The binder covered a patch of N-(5'-phosphoribosyl)anthranilate isomerase from Gammaproteobacteria, an enzyme of tryptophan biosynthesis. This surface comprised a loop rich in small residues and parts of two helices bearing both charged and nonpolar side chains. Binding was never measured; all structures and effects described here were computed.

Target sequence: MSRTRVKICGVTRVEDALLACELGADAIGMVMTASSPRCVPVERARAIREALPAFVDAVVLTHDLPADRVRAIIDGVRPDLVQFHGLEDAAFCGSFGVHYTKALGMDGDVDVRAVAAAHPQASGFVLDGHPPGQQGGRGKTFDWSRIPRDLGRPVILAGGLNPDNVGEAIRTVRPWAVDLASGVESSPGIKDAVKMRAFFAAVRAAQDEAQR

Starting binder, 64 residues: MSEKEKQIREVFRNMIKMLAEDGLIKNPKGMTEEDIKAVLELRAPYRTDEDLDIFYEVLKEVAQ

Predicted structure:
Amino acid sequence: MSRTRVKICGVTRVEDALLACELGADAIGMVMTASSPRCVPVERARAIREALPAFVDAVVLTHDLPADRVRAIIDGVRPDLVQFHGLEDAAFCGSFGVHYTKALGMDGDVDVRAVAAAHPQASGFVLDGHPPGQQGGRGKTFDWSRIPRDLGRPVILAGGLNPDNVGEAIRTVRPWAVDLASGVESSPGIKDAVKMRAFFAAVRAAQDEAQR
Amino acid sequence: MSEKEKQIREVFRNMIKMLAEDGLIKNPKGMTEEDIKAVLELRAPYRTDEDLDIFYEVLKEVAQ
């Protein structure tokens, strides 16, 4: 049974990133779009990235930014991955020389298989509960039966995850990873230590069940 | 002012606070016009010319 990875997204403070890593996070996400309450300047994102221990990925999230702005973010932060959250096509996403994931909004008609086929270079697909092409992190789940089980590519489940529902998500979806922001926050961009500990405990419990 | 614009302005105020906390803006209320332009040009993750205009306005407000 493979381990379910955890990405903690919308991190704005080094202390929150370090706590998430101590608890077992595999990736830390930093939002780079000015319309999000979790947006951080490049210099803060770089400071967070520089604080991460080995084997934890730094992920910057962009949403339909011009190429020169994406390049500036990559150069200033030096992330391990870019998460493209808008309507960016594969030629655009692949043009920066950095591994990337493609995010899809599942509140609406989206053909996950078609998007995956169009993005052969993507390292994985983030499936989120918002409408296609819109900003994520709104705390909304979607009908998980819509996730293709035979995609053959890493699926990263997002949208409305929290300590109370992540166990069911792992048991029923068996995703490569789970990804959340607001479900472990006290306010937008500020992580809550109690909620984070509860979340990681729920992930461990569900993984132990899946291994039996 | 639209709700979307109010949210963007709050985001930019928070970003300026982070830069000040990190020592990248030493005296936010004492920034010269040159300091404001330097912050604008190099430090904001933004989408459009409208976002740049809003960020410039917020920087000027903070500098007062």
């Amino acid at each position: 049974m493979s381990r379910t990875r955890v990405k903690i997204c919308g991190v704005t403070r080094v202390e929150d990133a370090l706590l998430a890593c101590e608890l077992g996070a595999d990736a830390i996400g930093m939002v780079m779009t000015a319309s999000s309450p979790r947006c951080v300047p490049v210099e803060r994102a770089r400071a967070i990235r520089e604080a991460l221990p080995a084997f934890v990925d730094a992920v910057v999230l962009t949403h339909d930014l011009p190429a020169d702005r994406v390049r500036a973010i990559i150069d200033g932060v030096r992330p391990d991955l870019v998460q493209f959250h808008g309507l960016e096509d594969a030629a655009f996403c692949g043009s920066f020389g950095v591994h990337y994931t493609k995010a899809l909004g599942m509140d609406g008609d989206v053909d996950v298989r078609a998007v995956a086929a169009a993005h052969p270079q993507a390292s994985g697909f983030v499936l989120d509960g918002h409408p296609p092409g819109q900003q994520g992190g709104r705390g909304k789940t979607f009908d998980w039966s819509r996730i293709p089980r035979d995609l053959g590519r890493p699926v990263i489940l997002a949208g409305g995850l929290n300590p109370d529902n992540v166990g069911e998500a792992i048991r029923t979806v068996r995703p490569w990873a789970v990804d959340l922001a607001s479900g472990v926050e006290s306010s937008p961009g500020i992580k809550d230590a109690v909620k984070m500990r509860a979340f990681f405990a729920a992930v461990r419990a569900a993984q132990d069940e899946a291994q039996r | 002012m639209s709700e979307k614009e109010k949210q963007i302005r709050e985001v930019f105020r928070n970003m300026i606070k982070m830069l000040a906390e990190d020592g990248l803006i030493k005296n936010p209320k004492g920034m010269t016009e040159e300091d404001i332009k330097a912050v604008l040009e190099l430090r904001a993750p933004y989408r459009t010319d409208e976002d740049l205009d809003i960020f410039y306005e917020v920087l000027k407000e903070v500098a007062q």

The binder's first helix lay along the target's loop, with V11, F12, M15, M18 and L19 covering A34 and C39 to P41. Binder E21 and D22 formed salt bridges with target R44, while binder Y46 met target R69. Each variant was made from the working design, the best obtained up to that point.

## R43S

The R43S variant's predicted affinity for the target was higher than that of the starting design. Binder R43 had formed a salt bridge with target E43, whereas serine made no steady contact. The pose shifted: binder P45 left target M32 and C39, but binder L42 settled against E43, Y46 reached V42, and the R47 backbone hydrogen-bonded to R69. The new seating may have outweighed the lost ion pair. R43S was retained.

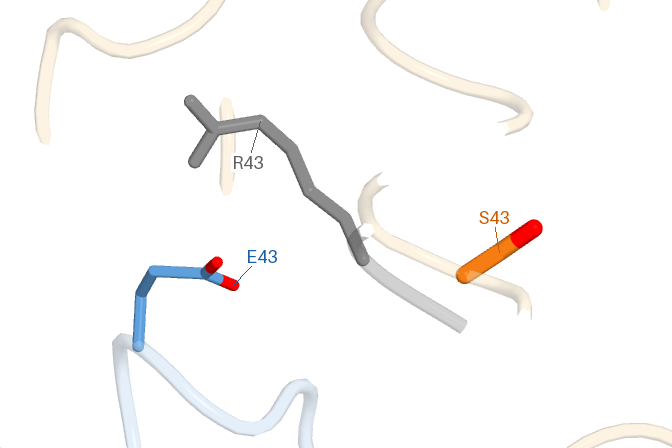
R43S is shown beside target E43, with the old side chain gray, the new one orange and target residues blue. Here and below, any dashes link polar atoms that lie close in one sampled model; the text counts only contacts that most of the models share.

## L24R

Of the working design and L24R, the better predicted binder was the working design, by a wide margin. Binder L24 had rested against target E43, and with arginine there the complex could not be modelled reliably. Despite its complementary charge, arginine may have fitted poorly in a space suited to leucine.

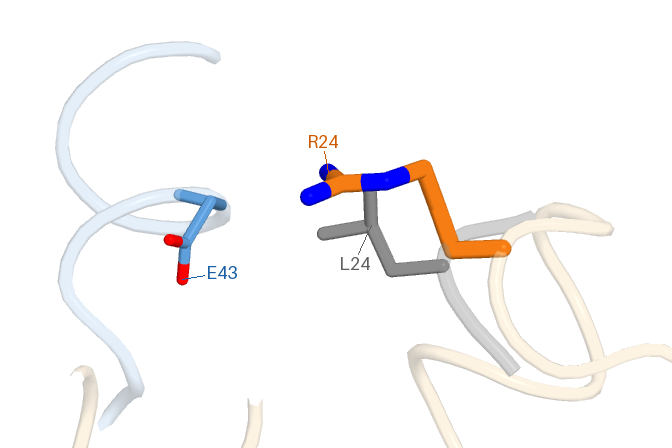
L24R is overlaid on the earlier pose, near target E43.

## R47E

R47E was predicted to make the binder far more potent, and was carried forward. The backbone hydrogen bond from this loop position to target R69 persisted, and binder V11 gained contact with target C39. Since no new salt bridge appeared, the benefit plausibly came from removing a positive charge near R69.

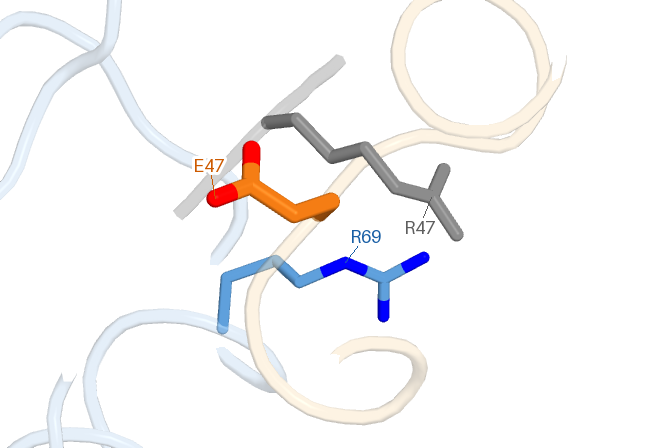
R47E is shown with target R69.

## Q7E+N14V+L24N

Variant Q7E+N14V+L24N was classed as strongly affinity-lowering in the prediction. Binder Q7 and N14, in the first helix, had only grazed the target's loop, and their replacements made no steady contact. N24 still lay against target E43, but the pose moved. Binder L19 gained E43, while V11 lost C39, Y46 lost A72 and E47 lost its bond to R69. This variant alone could not show which substitution was responsible.

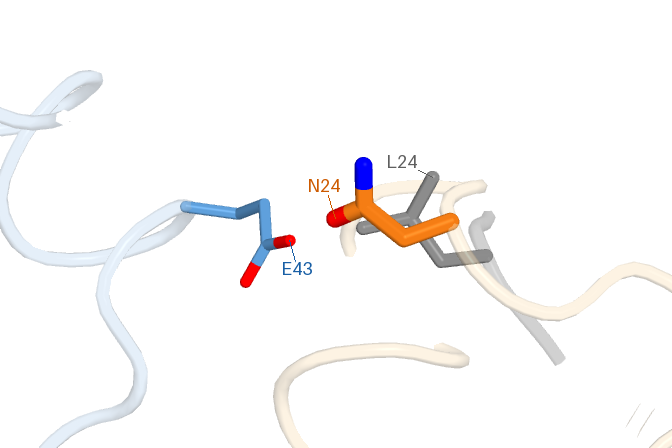
L24N is shown with target E43.

## N14K+E21G+E47D

Under N14K+E21G+E47D, the modelled interface became much weaker. Binder K14 remained marginal to target P37, G21 gave up the salt bridge to R44, and D47 traded the backbone bond to R69 for glancing contacts. Binder V11 also lost target A34 and C39, and M18 lost T12. Glycine may additionally have destabilized the first helix, although the three effects were not separable.

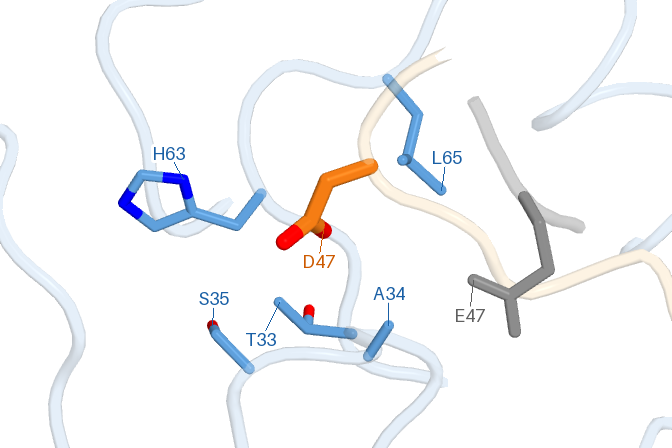
E47D is shown near target T33, A34, S35, H63 and L65, with the old binder overlaid on the new pose.

## Q7E

With Q7E alone, computed affinity was about the same as that of the working design, which was kept. The faint contacts of binder Q7 with target S35 to P37 disappeared at no evident cost. The earlier failure of Q7E+N14V+L24N therefore probably involved N14V, L24N or both.

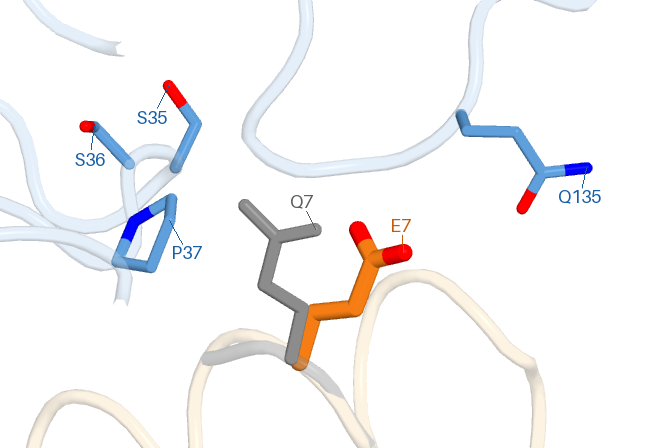
Q7E is shown near target S35, S36, P37 and Q135.

## L19T+E21Q

Between L19T+E21Q and the working design, the prediction favored the working design. Binder T19 scarcely reached target P41, against which leucine had packed, and Q21 offered R44 a hydrogen bond in place of a salt bridge. Binder L42 also lost target E43. Reduced nonpolar contact, lost charge pairing or both could account for the decline.

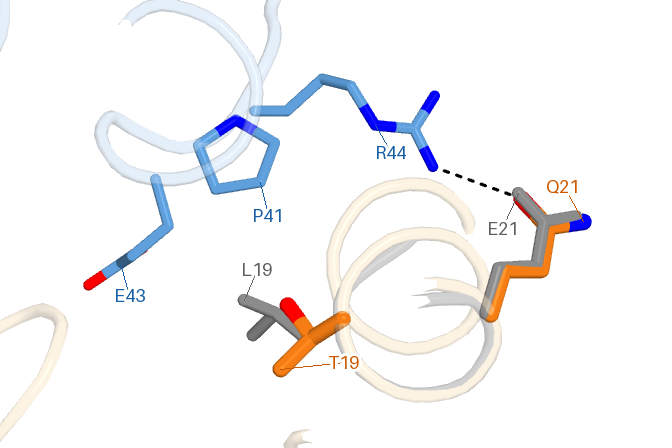
L19T+E21Q is shown with target P41, E43 and R44.

## E21R

E21R was expected to render the binder far less potent. Binder E21 had paired with target R44, and reversing its charge left no dependable pose. Repulsion between the arginines was a likely cause, and the setbacks in the variants carrying G21 or Q21 were consistent with a preference for an acid here.

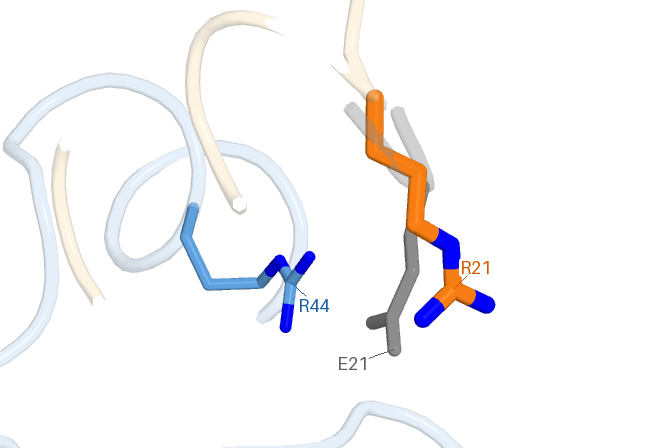
E21R is shown with target R44.

## E47Q+T48S

The prediction marked E47Q+T48S as affinity-enhancing, and it became the working design. Binder Q47 lost the backbone bond to target R69 and only brushed A34 and R69, while S48, like the threonine before it, made minimal contact with R69. These contacts did not explain the gain.

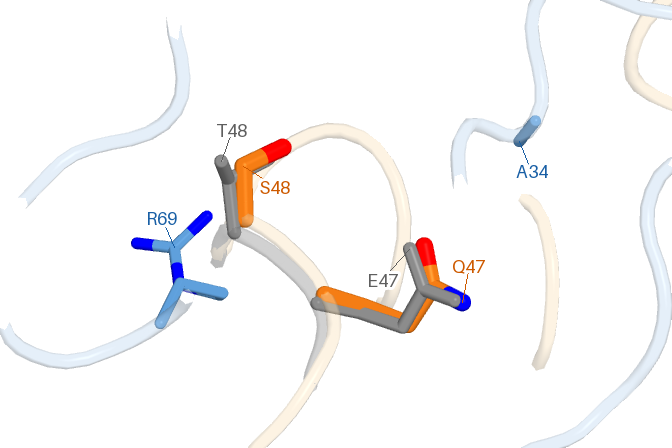
E47Q+T48S is shown with target A34 and R69.

## Q47E

Under Q47E, the predicted interface became neither stronger nor weaker, and Q47 stayed. Both residues at this binder position merely skimmed target A34 and R69. Because restoring glutamate preserved the preceding gain, T48S was its probable source. Position 47 evidently needed no negative charge, supporting the idea that R47E had helped by removing arginine.

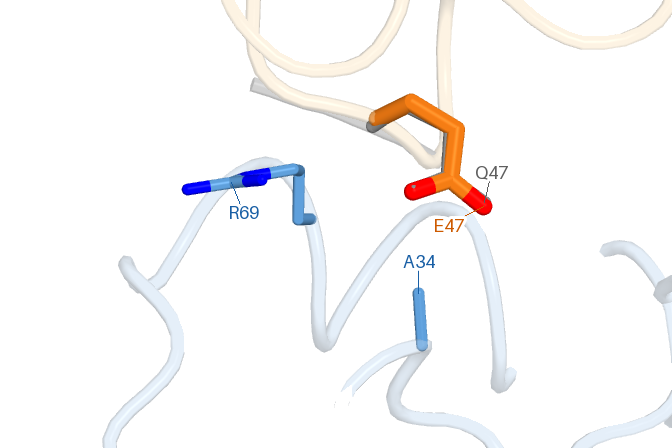
Q47E is shown with target A34 and R69.

## M18Y+L19K+S48W

The modelled affinity of M18Y+L19K+S48W was far below that of the working design. Binder M18 had contacted target T12, V40, P41 and R44, L19 had covered P41, and S48 had lain at the edge of R69. No trustworthy pose emerged. Crowding by either aromatic ring, or a charge placed against the nonpolar P41, could have been responsible.

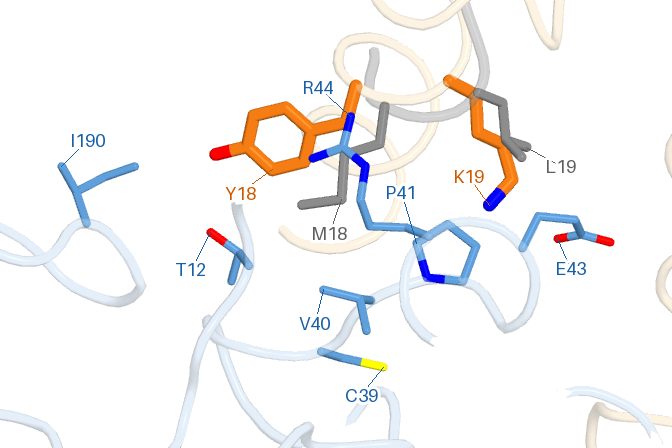
M18Y+L19K is overlaid on the earlier pose, near target T12, V40, P41, E43 and R44.

## M18E+Y46I

Of the working design and M18E+Y46I, the former was computed to bind much better. The variant, which had no reliable pose, altered two packing sites at once. Glutamate put a charge into the largely nonpolar contact of binder M18 around target V40 and P41. Isoleucine may have lacked the reach with which binder Y46 had spanned target V42, A72 and I73.

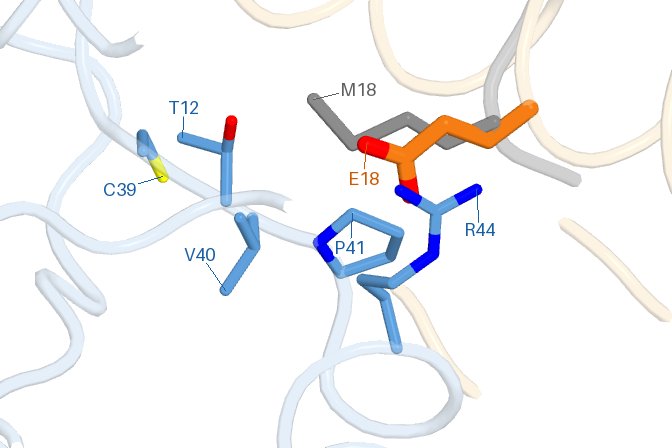
M18E is overlaid on the earlier pose, near target T12, V40, P41 and R44.

## V11S+M15Y+M18I

V11S+M15Y+M18I was predicted to make the binder more potent, and all three substitutions were adopted. Binder V11 had packed against target A34 and C39; serine kept A34 and hydrogen-bonded to the backbone of A34 and S36. Y15 covered target C39, V40 and P41, where methionine had reached only P41. I18 retained P41 and R44 but relinquished T12 and V40.

Elsewhere, binder I8 met target A34, and target R69 gained a bond to the binder's A44 backbone and a salt bridge with D49. Binder Q7 lost a hydrogen bond to the target's S35 backbone. A closer fit along the loop was a plausible explanation, though no single substitution could be credited.

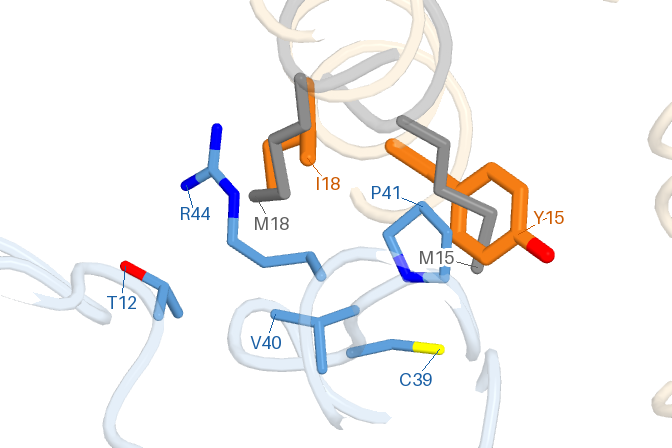
M15Y+M18I is shown with target T12, C39, V40, P41 and R44.

## Y15R

Y15R was classed as sharply lowering the computed affinity. Arginine at this binder position kept contact with target P41 but lost C39 and V40, and a new bond from the binder's P45 backbone to target R69 did not compensate. This stretch appeared to suit a broad, uncharged side chain.

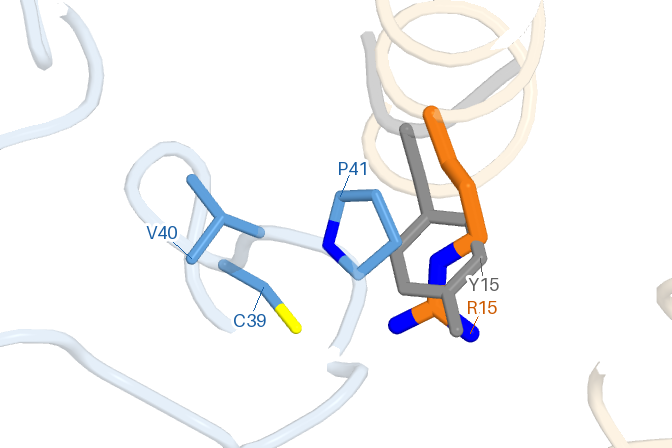
Y15R is shown with target C39, V40 and P41.

## I18D+Y46M

Under I18D+Y46M, the interface was predicted to become far weaker, with no pose that could be trusted. Binder I18 had packed against target P41 and R44, and Y46 against V42, A72 and I73. As with M18E+Y46I, an acid at 18 accompanied loss of the ring at 46, so either change could have been decisive.

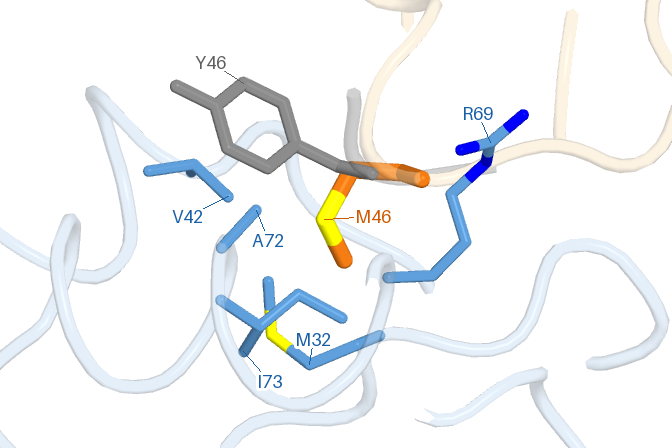
Y46M is overlaid on the earlier pose, near target M32, V42, R69, A72 and I73.

## F12I

The expected affinity of F12I was much lower than that of the working design. Binder F12 had packed against target A34, which isoleucine hardly reached. Binder I8 also lost A34, and S11 lost its bond to that residue's backbone. The ring probably helped seat this whole part of the helix.

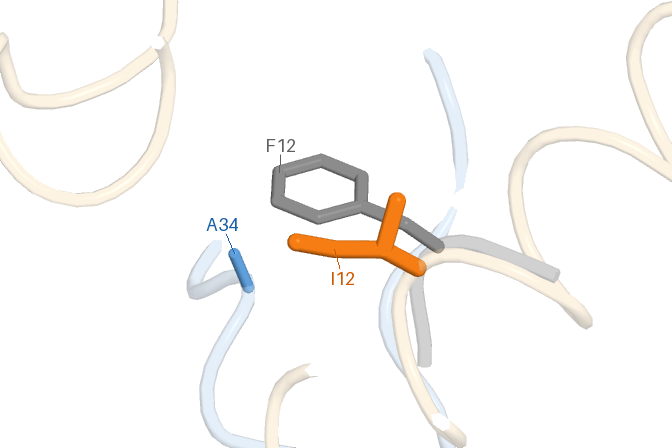
F12I is shown with target A34.

## Requirements of the target

The best design carried V11S+M15Y+M18I+R43S+R47Q+T48S. Its interface was modelled with confidence, and it was predicted to bind far better than the starting design.

Final sequence: MSEKEKQIRESFRNYIKILAEDGLIKNPKGMTEEDIKAVLELSAPYQSDEDLDIFYEVLKEVAQ

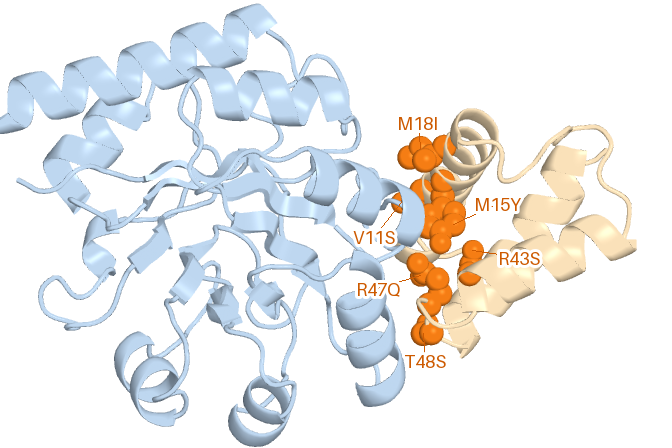
The final complex is shown with the target pale blue, the binder pale orange and side chains differing from the start as orange spheres.

The predictions favored a first helix fitted closely to the target's loop. Binder I8 and the aromatic F12 covered target A34, the small polar S11 bonded to the loop backbone, and Y15, I18 and L19 supplied uncharged packing around C39 to P41. Target R44 was best met by the acidic binder residues E21 and D22, and target E43 by L24 and L42, with serine preferred to arginine at binder position 43. Binder Y46 covered target V42, A72 and I73, while target R69 was engaged by binder backbone bonds and D49. Nearby, the binder did well with glutamine or glutamate at 47 and serine at 48.

The predictions disfavored arginine at binder positions 15, 21, 24 and 47, and isoleucine in place of F12. Charged residues at 18 or 19 and loss of the ring at 46 also appeared best avoided, although these were tested only in combination.